Designing a minibinder against ribosomal protein bL17

The target is bL17, a protein of the large subunit of the bacterial ribosome.

Target sequence: MRHKKDIKKLGRNKGHRKALMRNLAISLFTHEKIITTEAKAKQLRRVVERLITLGKKGDLSSIRRINSFLNNRDITRKVREIAERYNDREGGYTRIIKIGQRRGDGAKSVIITLI

The starting binder is a helical protein of 85 residues: HSDEENRDKIVKLLQALFKAATKYKNGEISEEEFLREAKAFLRKIRRVKRRMGKEDYFDEVLNQVLDSFSGIDADVVEELKRELQ

Predicted structure:
């Protein structure tokens, strides 16, 4: 029997997290800079860098995987275009810039940006 | 008017700046219109950060933001940086 205090509920919200990450990724690829919490930005960085890696491959299977996640043909096309920017590197496609800490809840606002 | 409220104002102004840059890079607004809008946002940010007394901290953040824009000429970026001073 697990201790309820010792277990984070991250896995139970996977569906909500996927939808949140989808929307944040669409915004990031649209504007190339967005503002969110540090926790969300760290998770988003992993998602976005995976999508860019798929866009660098550029084969039909990879593009289908991008669109399966984004469910957005225009942004899927934009990911392919953006991925060409990074042909000469592996990883490091994003930067997180801290804006400051919100008082009372401890959440930090950050800018996540494509490089 | 708390530091949190002023930070929220800066966040909103930054979001507006990012949207204006997107419109400019997409050809939806001209360079002249982008410069006018971006300078107005930066002037408002400058006033808010001075009110908070955290100019050095936000200057570092804002310079990183401006330096990270892709697809915008260096001369345009330098003109925007002057609005922060």
């Amino acid at each position: 029997m697990r201790h309820k205090k010792d277990i984070k509920k991250l896995g139970r919200n996977k569906g909500h997290r996927k939808a949140l990450m989808r929307n944040l990724a669409i915004s990031l690829f649209t504007h190339e800079k967005i503002i969110t919490t540090e926790a969300k930005a760290k998770q988003l960085r992993r998602v976005v860098e995976r999508l860019i890696t798929l866009g660098k491959k550029g084969d039909l299977s990879s593009i289908r995987r991008i669109n399966s996640f984004l469910n957005n043909r225009d942004i899927t096309r934009k990911v392919r275009e953006i991925a060409e920017r990074y042909n000469d590197r592996e990883g490091g496609y994003t930067r997180i810039i801290k804006i400051g800490q919100r008082r009372g809840d401890g959440a930090k606002s950050v800018i996540i940006t494509l490089i | 008017h708390s530091d949190e409220e002023n930070r929220d104002k800066i966040v909103k102004l930054l979001q507006a700046l990012f949207k204006a840059a997107t419109k400019y890079k997409n050809g939806e607004i001209s360079e002249e219109e982008f410069l006018r809008e971006a300078k107005a946002f930066l002037r408002k940010i400058r006033r808010v950060k001075r009110r908070m007394g955290k100019e050095d901290y936000f200057d570092e953040v804002l310079n990183q933001v401006l330096d990270s824009f892709s697809g915008i000429d260096a001369d345009v970026v330098e003109e925007l940086k002057r609005e922060l001073q």

The site is a patch of strands and neighboring loops, where the target's Ile35, Ile97, Ile99 and Ile111 lie near its polar His31, Glu32 and Lys33. The binder faces it with its first and third helices. Every structure and every effect on binding described here comes from prediction and scoring, not from measurement. Mutations are always in the binder, and each mutant is compared with the reference, the best design up to that point.

What does Y57R do? Tyr57, in the binder's third helix, hydrogen bonds to the target's backbone from Lys98 to Gly100 and rests on Ile99 and Gly100. The mutant ranks worse. Arg57 finds no lasting partner, probably because a flexible, charged chain cannot stand in for a flat ring lying against a strand.

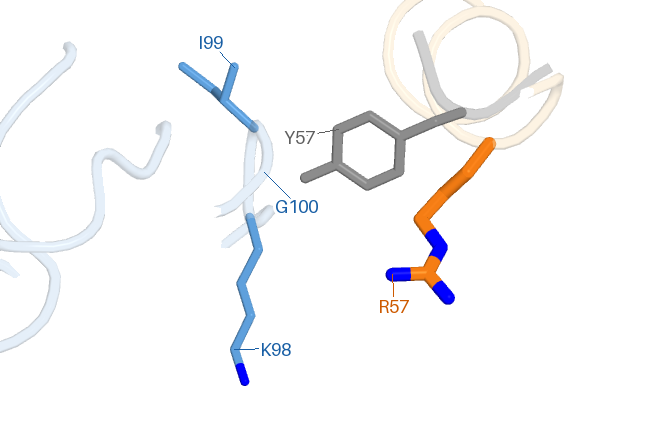
Y57R beside target Lys98, Ile99 and Gly100, with the old side chain gray, the new one orange and target residues blue. The close-ups each come from a single predicted structure, whose polar contacts are dashed; some don't hold up in repeat predictions, and the text doesn't count them.

How does F18M/Y57L/V61T fare? The binder's Phe18, in the first helix, sits against target Lys33, Ile34, Ile35 and Ile111, while Tyr57 holds the Lys98 to Gly100 stretch and Val61 touches Ile97. Predicted affinity decreases sharply, and no reliable complex emerges. Losing two aromatic rings and making a hydrophobic contact polar could each do harm, but their effects cannot be separated.

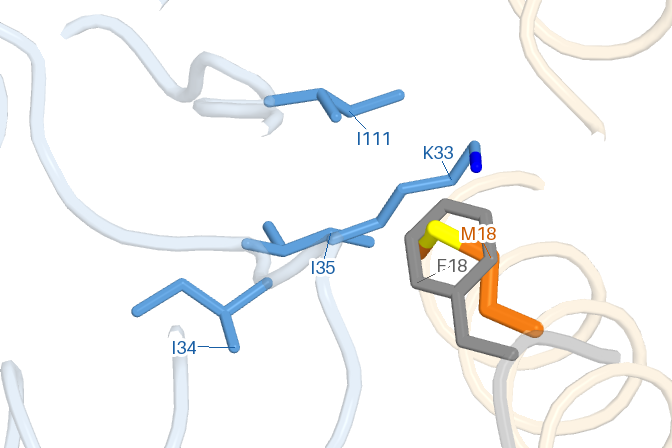
F18M with target Lys33, Ile34, Ile35 and Ile111.

What follows from T22E/S68A/S70G? All three binder residues make hydrogen bonds to the target: Thr22 to His31, Ser68 to Lys33, and Ser70, in the loop after the third helix, to Glu32. The predicted effect is strongly negative, leaving the binder's placement uncertain. Removing these hydroxyls together may unfasten this polar edge of the site.

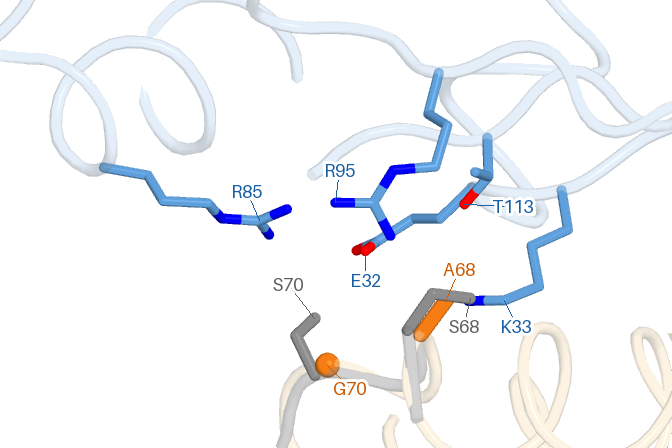
S68A and S70G, overlaid on the reference pose, near target Glu32, Lys33 and Thr113.

What about T22I alone? Thr22, in the first helix, both touches target His31 and hydrogen bonds to it. This mutant ranks far lower and has no dependable docking position. Isoleucine keeps threonine's branched shape but is larger and lacks the hydroxyl, which suggests that the hydrogen bond, the compact size or both matter here.

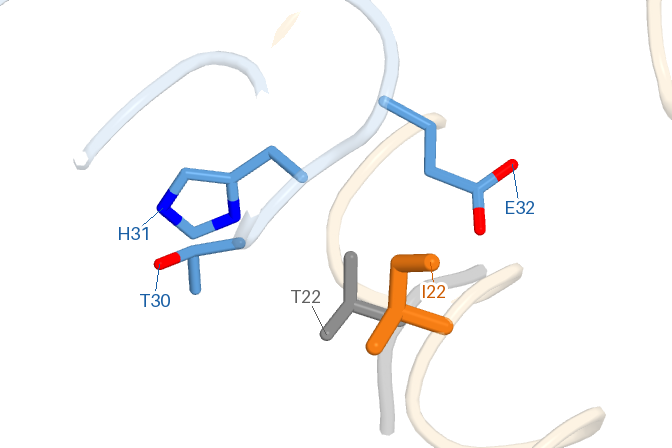
T22I next to target Thr30, His31 and Glu32.

How does N26F compare? Asn26, a turn further along the first helix, has no consistent contact with the target. The mutant is inferior by the score. Phe26 only grazes target Thr30 and Lys78, so the ring probably stays exposed and gains little packing.

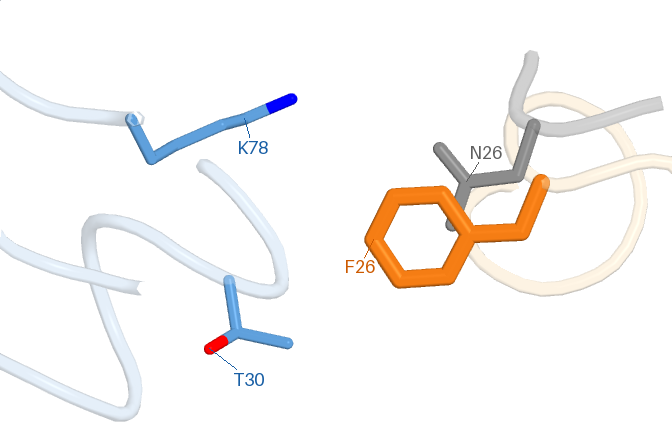
N26F with target Thr30 and Lys78.

What happens with F18W/T22H/S68E? The binder's Phe18 lies on the target patch around Ile35 and Ile111, Thr22 bonds to His31, and Ser68 bonds to Lys33. The mutant ranks much worse, and the model cannot place it with confidence. Every replacement is larger than the original, so crowding is plausible, though no single mutation can be blamed.

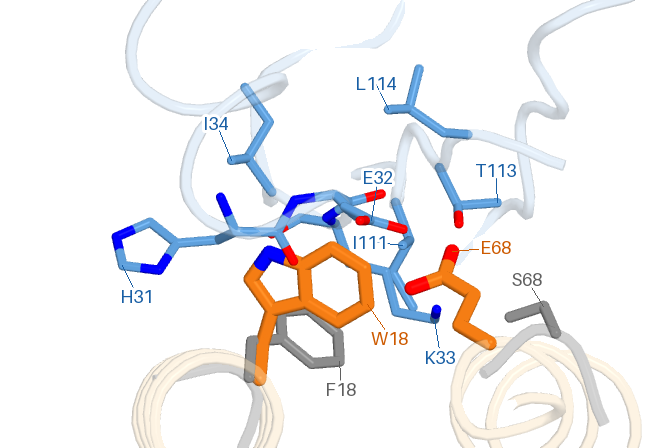
F18W and S68E, superimposed on the reference pose, around target Lys33, Ile34 and Ile111.

What is the effect of R7Q? Arg7, early in the first helix, hydrogen bonds to the backbone of target Gln101. Predicted affinity decreases. Gln7 merely brushes target Ile99, Gly100 and Ser109, and seems to give up the bond without offering enough surface in return.

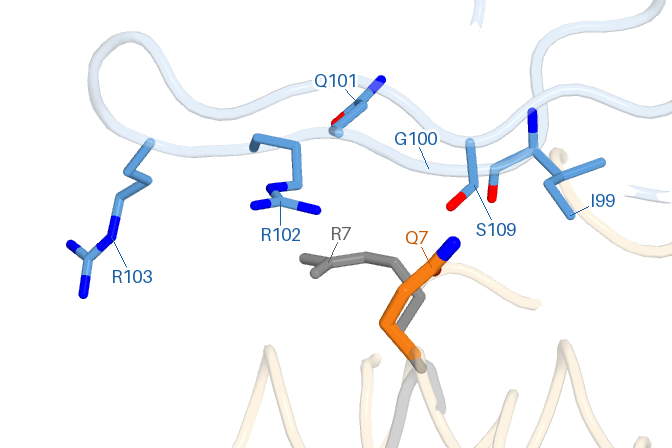
R7Q near target Ile99, Gly100, Gln101 and Ser109.

Where does T22S/Y57H/F69L rank? The binder's Thr22 bonds to target His31, Tyr57 lies along Lys98 to Gly100, and Phe69, in the loop, leans on Lys33. It ranks far lower, with no trustworthy binding arrangement. Each swap is chemically modest, but all shrink a contacting side chain, and together they may loosen the fit in too many places.

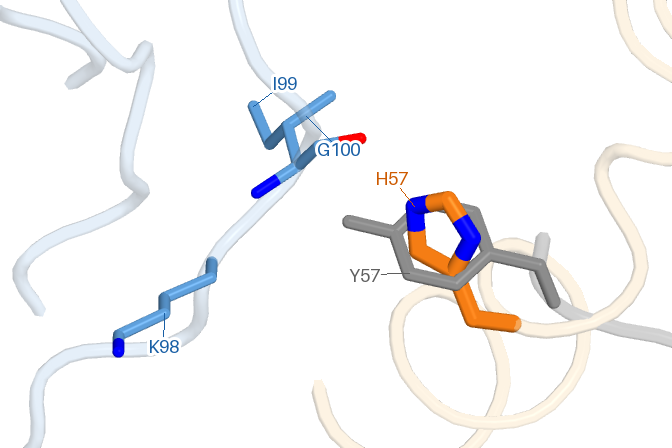
Y57H, laid over the reference pose, beside target Lys98, Ile99 and Gly100.

What does E4D bring? Glu4, near the start of the first helix, only skims target Arg103. The predicted effect is positive, and this mutant becomes the reference. Asp4 settles against target Arg102 and hydrogen bonds to the backbone of Arg103, while the binder's Asp8 gains a salt bridge to Arg102. The shorter side chain appears to keep its negative charge where this basic loop can use it.

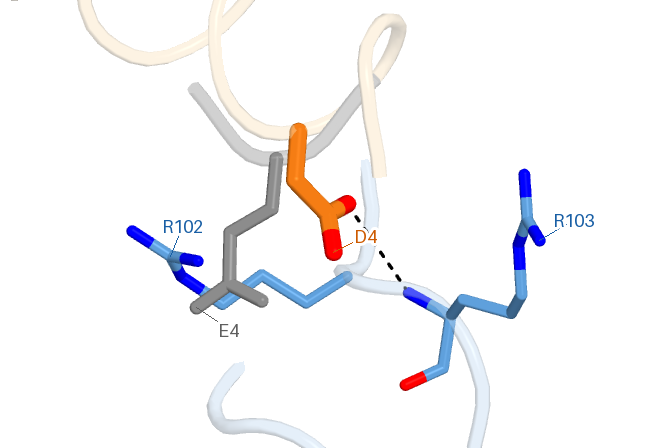
E4D with target Arg102 and Arg103.

How does L14I turn out? Leu14, in the middle of the first helix, rests on target Ile35. The mutant is far inferior by the score. Ile14 still touches Ile35, and the binder's Asp4 and Arg7 even gain hydrogen bonds to the target backbone, although Arg7 also comes close to the like-charged Arg102. These contacts do not readily explain so large a drop. Branching next to the backbone may suit the helix or its packing poorly.

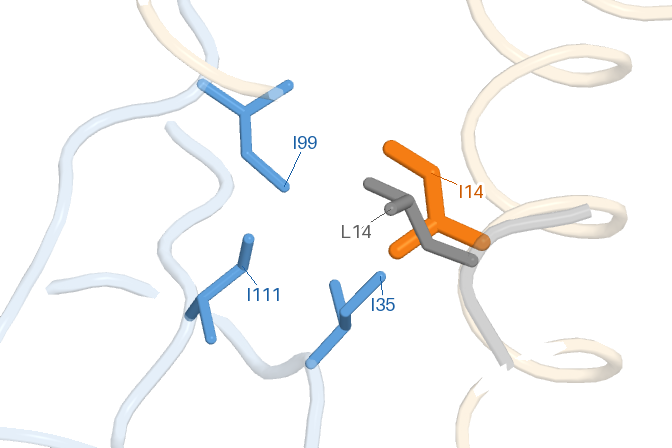
L14I among target Ile35, Ile99 and Ile111.

What comes of S70H? Ser70, in the binder's loop, hydrogen bonds to target Glu32. The mutant ranks higher and is the new reference, with E4D retained. His70 leaves Glu32, lies against target Arg85 and Ile115, and hydrogen bonds to the Ile115 backbone. Its ring likely reaches surface that serine is too short to cover.

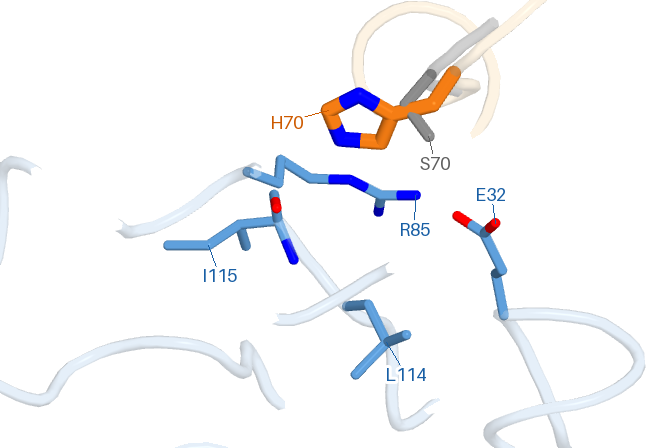
S70H with target Glu32, Arg85 and Ile115.

What if H70I is then made? The binder's His70 contacts target Arg85 and Ile115 and bonds to the latter's backbone. The predicted effect is negative. Ile70 keeps the packing but has no polar group for the hydrogen bond, a loss that may matter in this version of the binder.

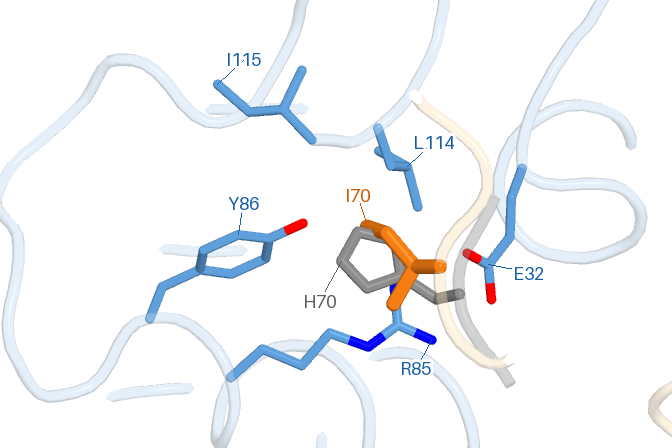
H70I near target Arg85, Leu114 and Ile115.

How does F18L/K25I/V65I perform? The binder's Phe18 covers the target patch around Ile35, Lys25 forms a salt bridge with Glu32, and Val65 touches Lys33. Predicted affinity decreases greatly, and no convincing complex is found. The smaller side chain at 18, the missing charge at 25 and the extra bulk at 65 could all contribute.

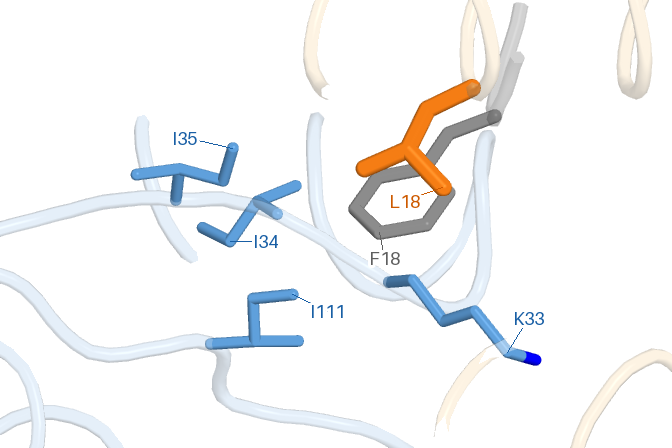
F18L against target Lys33, Ile34, Ile35 and Ile111.

What does R7F/K49G/Q64E change? In the current reference, Arg7 lies against target Gly100, Lys49 in the second helix makes no regular target contact, and Gln64 in the third touches Ile97. The mutant is superior by the score, so all three mutations join E4D and S70H in the reference. Phe7 spreads over target Ile99 through Arg102 and Ser109, and the binder's Leu14 now reaches Ile99. Gly49 stays off the interface, and Glu64 still touches Ile97. The broader packing makes Phe7 an appealing explanation, but less positive charge facing a basic target could also help, and none of the three is tested alone.

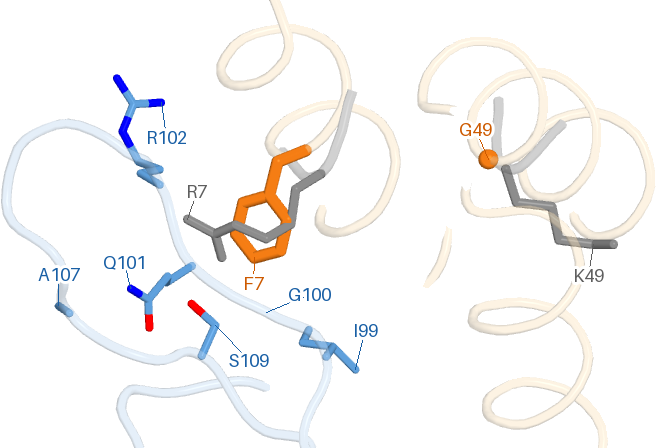
R7F and K49G, with target Ile99 through Arg102 and Ser109.

What does V61I do? Val61, in the third helix, now touches both Ile97 and Ile99 of the target. The ranking is essentially unchanged, and the reference keeps valine. Ile61 meets the same residues, so the extra carbon seems to fit without adding anything useful.

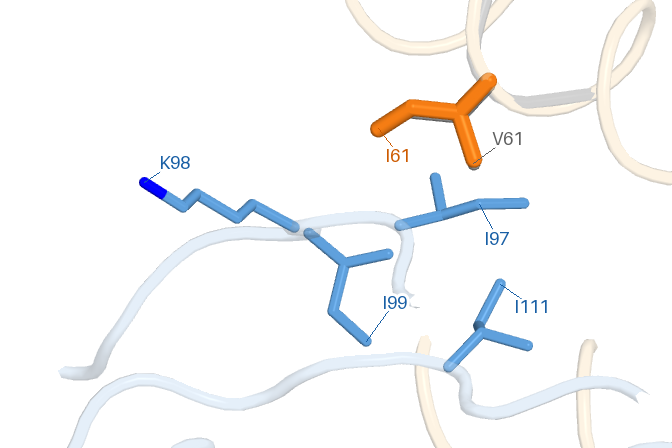
V61I beside target Ile97, Ile99 and Ile111.

How does V11Y fare? Val11, a turn beyond Phe7 in the first helix, sits on target Ile35. The mutant ranks worse. Tyr11 keeps that contact, reaches target Ile99 and Ser109, and hydrogen bonds to Ser109, but the binder's Phe7 loses its hold on Ile99, Gln101 and Arg102. The two rings apparently compete for the same space.

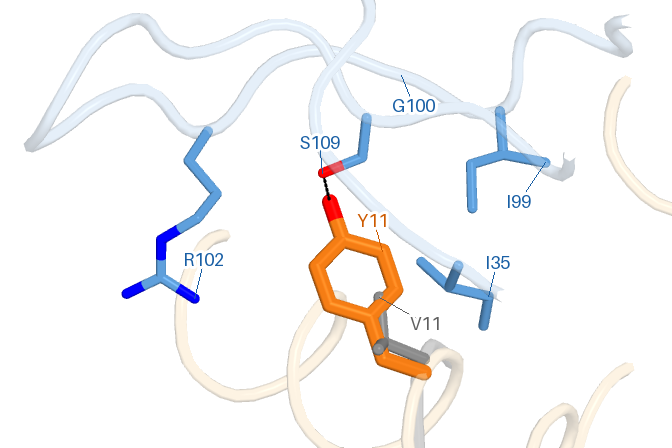
V11Y with target Ile35, Ile99 and Ser109.

What is the result of L14I/T22Q/F69Q? The binder's Leu14 touches target Ile35 and Ile99, Thr22 bonds to His31, and Phe69 leans on Lys33. The predicted effect is strongly negative. Ile14 keeps its partners, but Gln22 only grazes target Thr30 and His31, and Gln69 hardly meets Lys33. The binder also loses Lys25's salt bridge to Glu32 and Val61's contact with Ile99, though Asp4 gains a bond to the Gly104 backbone. L14I was costly alone in an earlier reference, so the glutamines need not account for the whole drop.

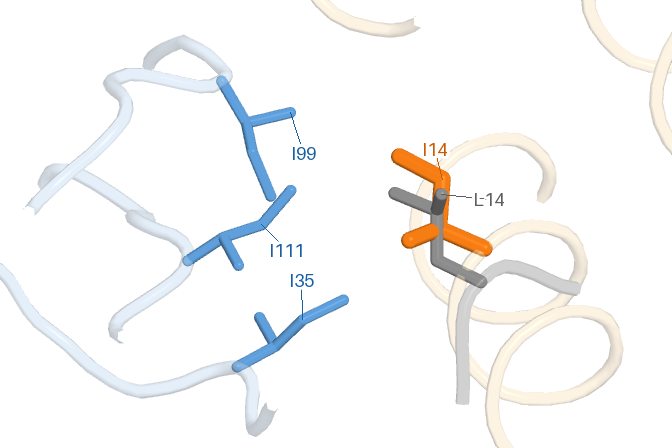
L14I near target Ile35, Ile99 and Ile111.

What does H70I do in the reference that carries R7F/K49G/Q64E? His70 still lies against target Arg85 and Ile115 and bonds to the Ile115 backbone. This time the mutant ranks about level, and histidine stays. Ile70 again keeps the packing without the hydrogen bond, so that bond seems at most a modest, context-dependent advantage. The contacts do not show why the two comparisons differ.

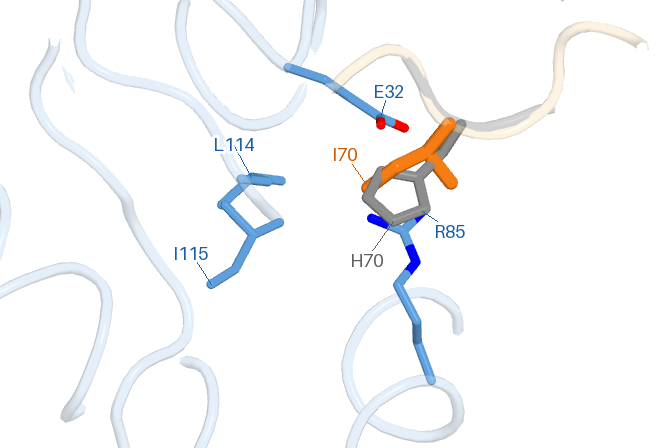
H70I with target Glu32, Arg85 and Ile115.

The best design overall is E4D/R7F/K49G/Q64E/S70H, which ranks far higher than the start and has a confidently predicted interface.

Its sequence is: HSDDENFDKIVKLLQALFKAATKYKNGEISEEEFLREAKAFLRKIRRVGRRMGKEDYFDEVLNEVLDSFHGIDADVVEELKRELQ

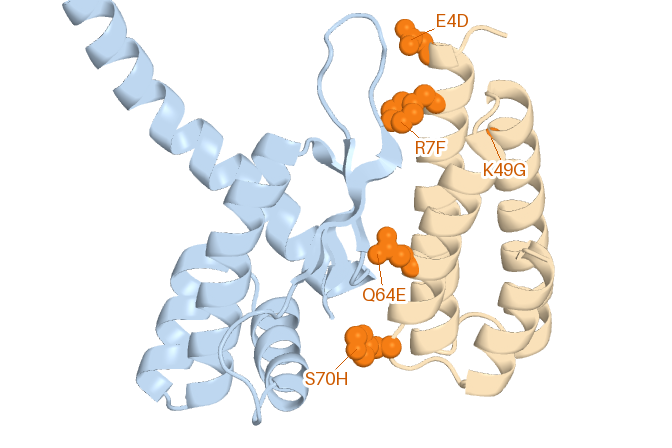
The final complex, with the target pale blue, the binder pale orange and side chains that differ from the start as orange spheres.

What, then, does bL17 want from a binder? The predictions favor a hydrophobic center over the target's isoleucines, supplied by the binder's Val11, Leu14, Phe18 and Val61, with Tyr57 packing on Ile99 and bonding to the Lys98 backbone. Position 11 does better with valine than tyrosine, position 14 prefers leucine to isoleucine, and position 61 accepts valine or isoleucine. Phe18 looks worth keeping, although it is only ever changed alongside other residues.

At the polar edge, the favored arrangement has the binder's small, hydroxyl-bearing Thr22 on His31, Lys25 paired with Glu32, and Val65, Ser68 and Phe69 around Lys33. Among these, only Thr22 is tested alone. Position 70 favors a side chain large enough to reach target Arg85 and Ile115, with histidine matching or beating isoleucine. At the opposite end, the target's basic loop suits the acidic Asp4 and Asp8, and the best design lays an aromatic Phe7 along it.

The predictions argue against replacing Thr22, putting arginine at 57 or glutamine at 7, adding a ring at 26 or beside Phe7 at 11, and altering several established central or polar-edge contacts at once.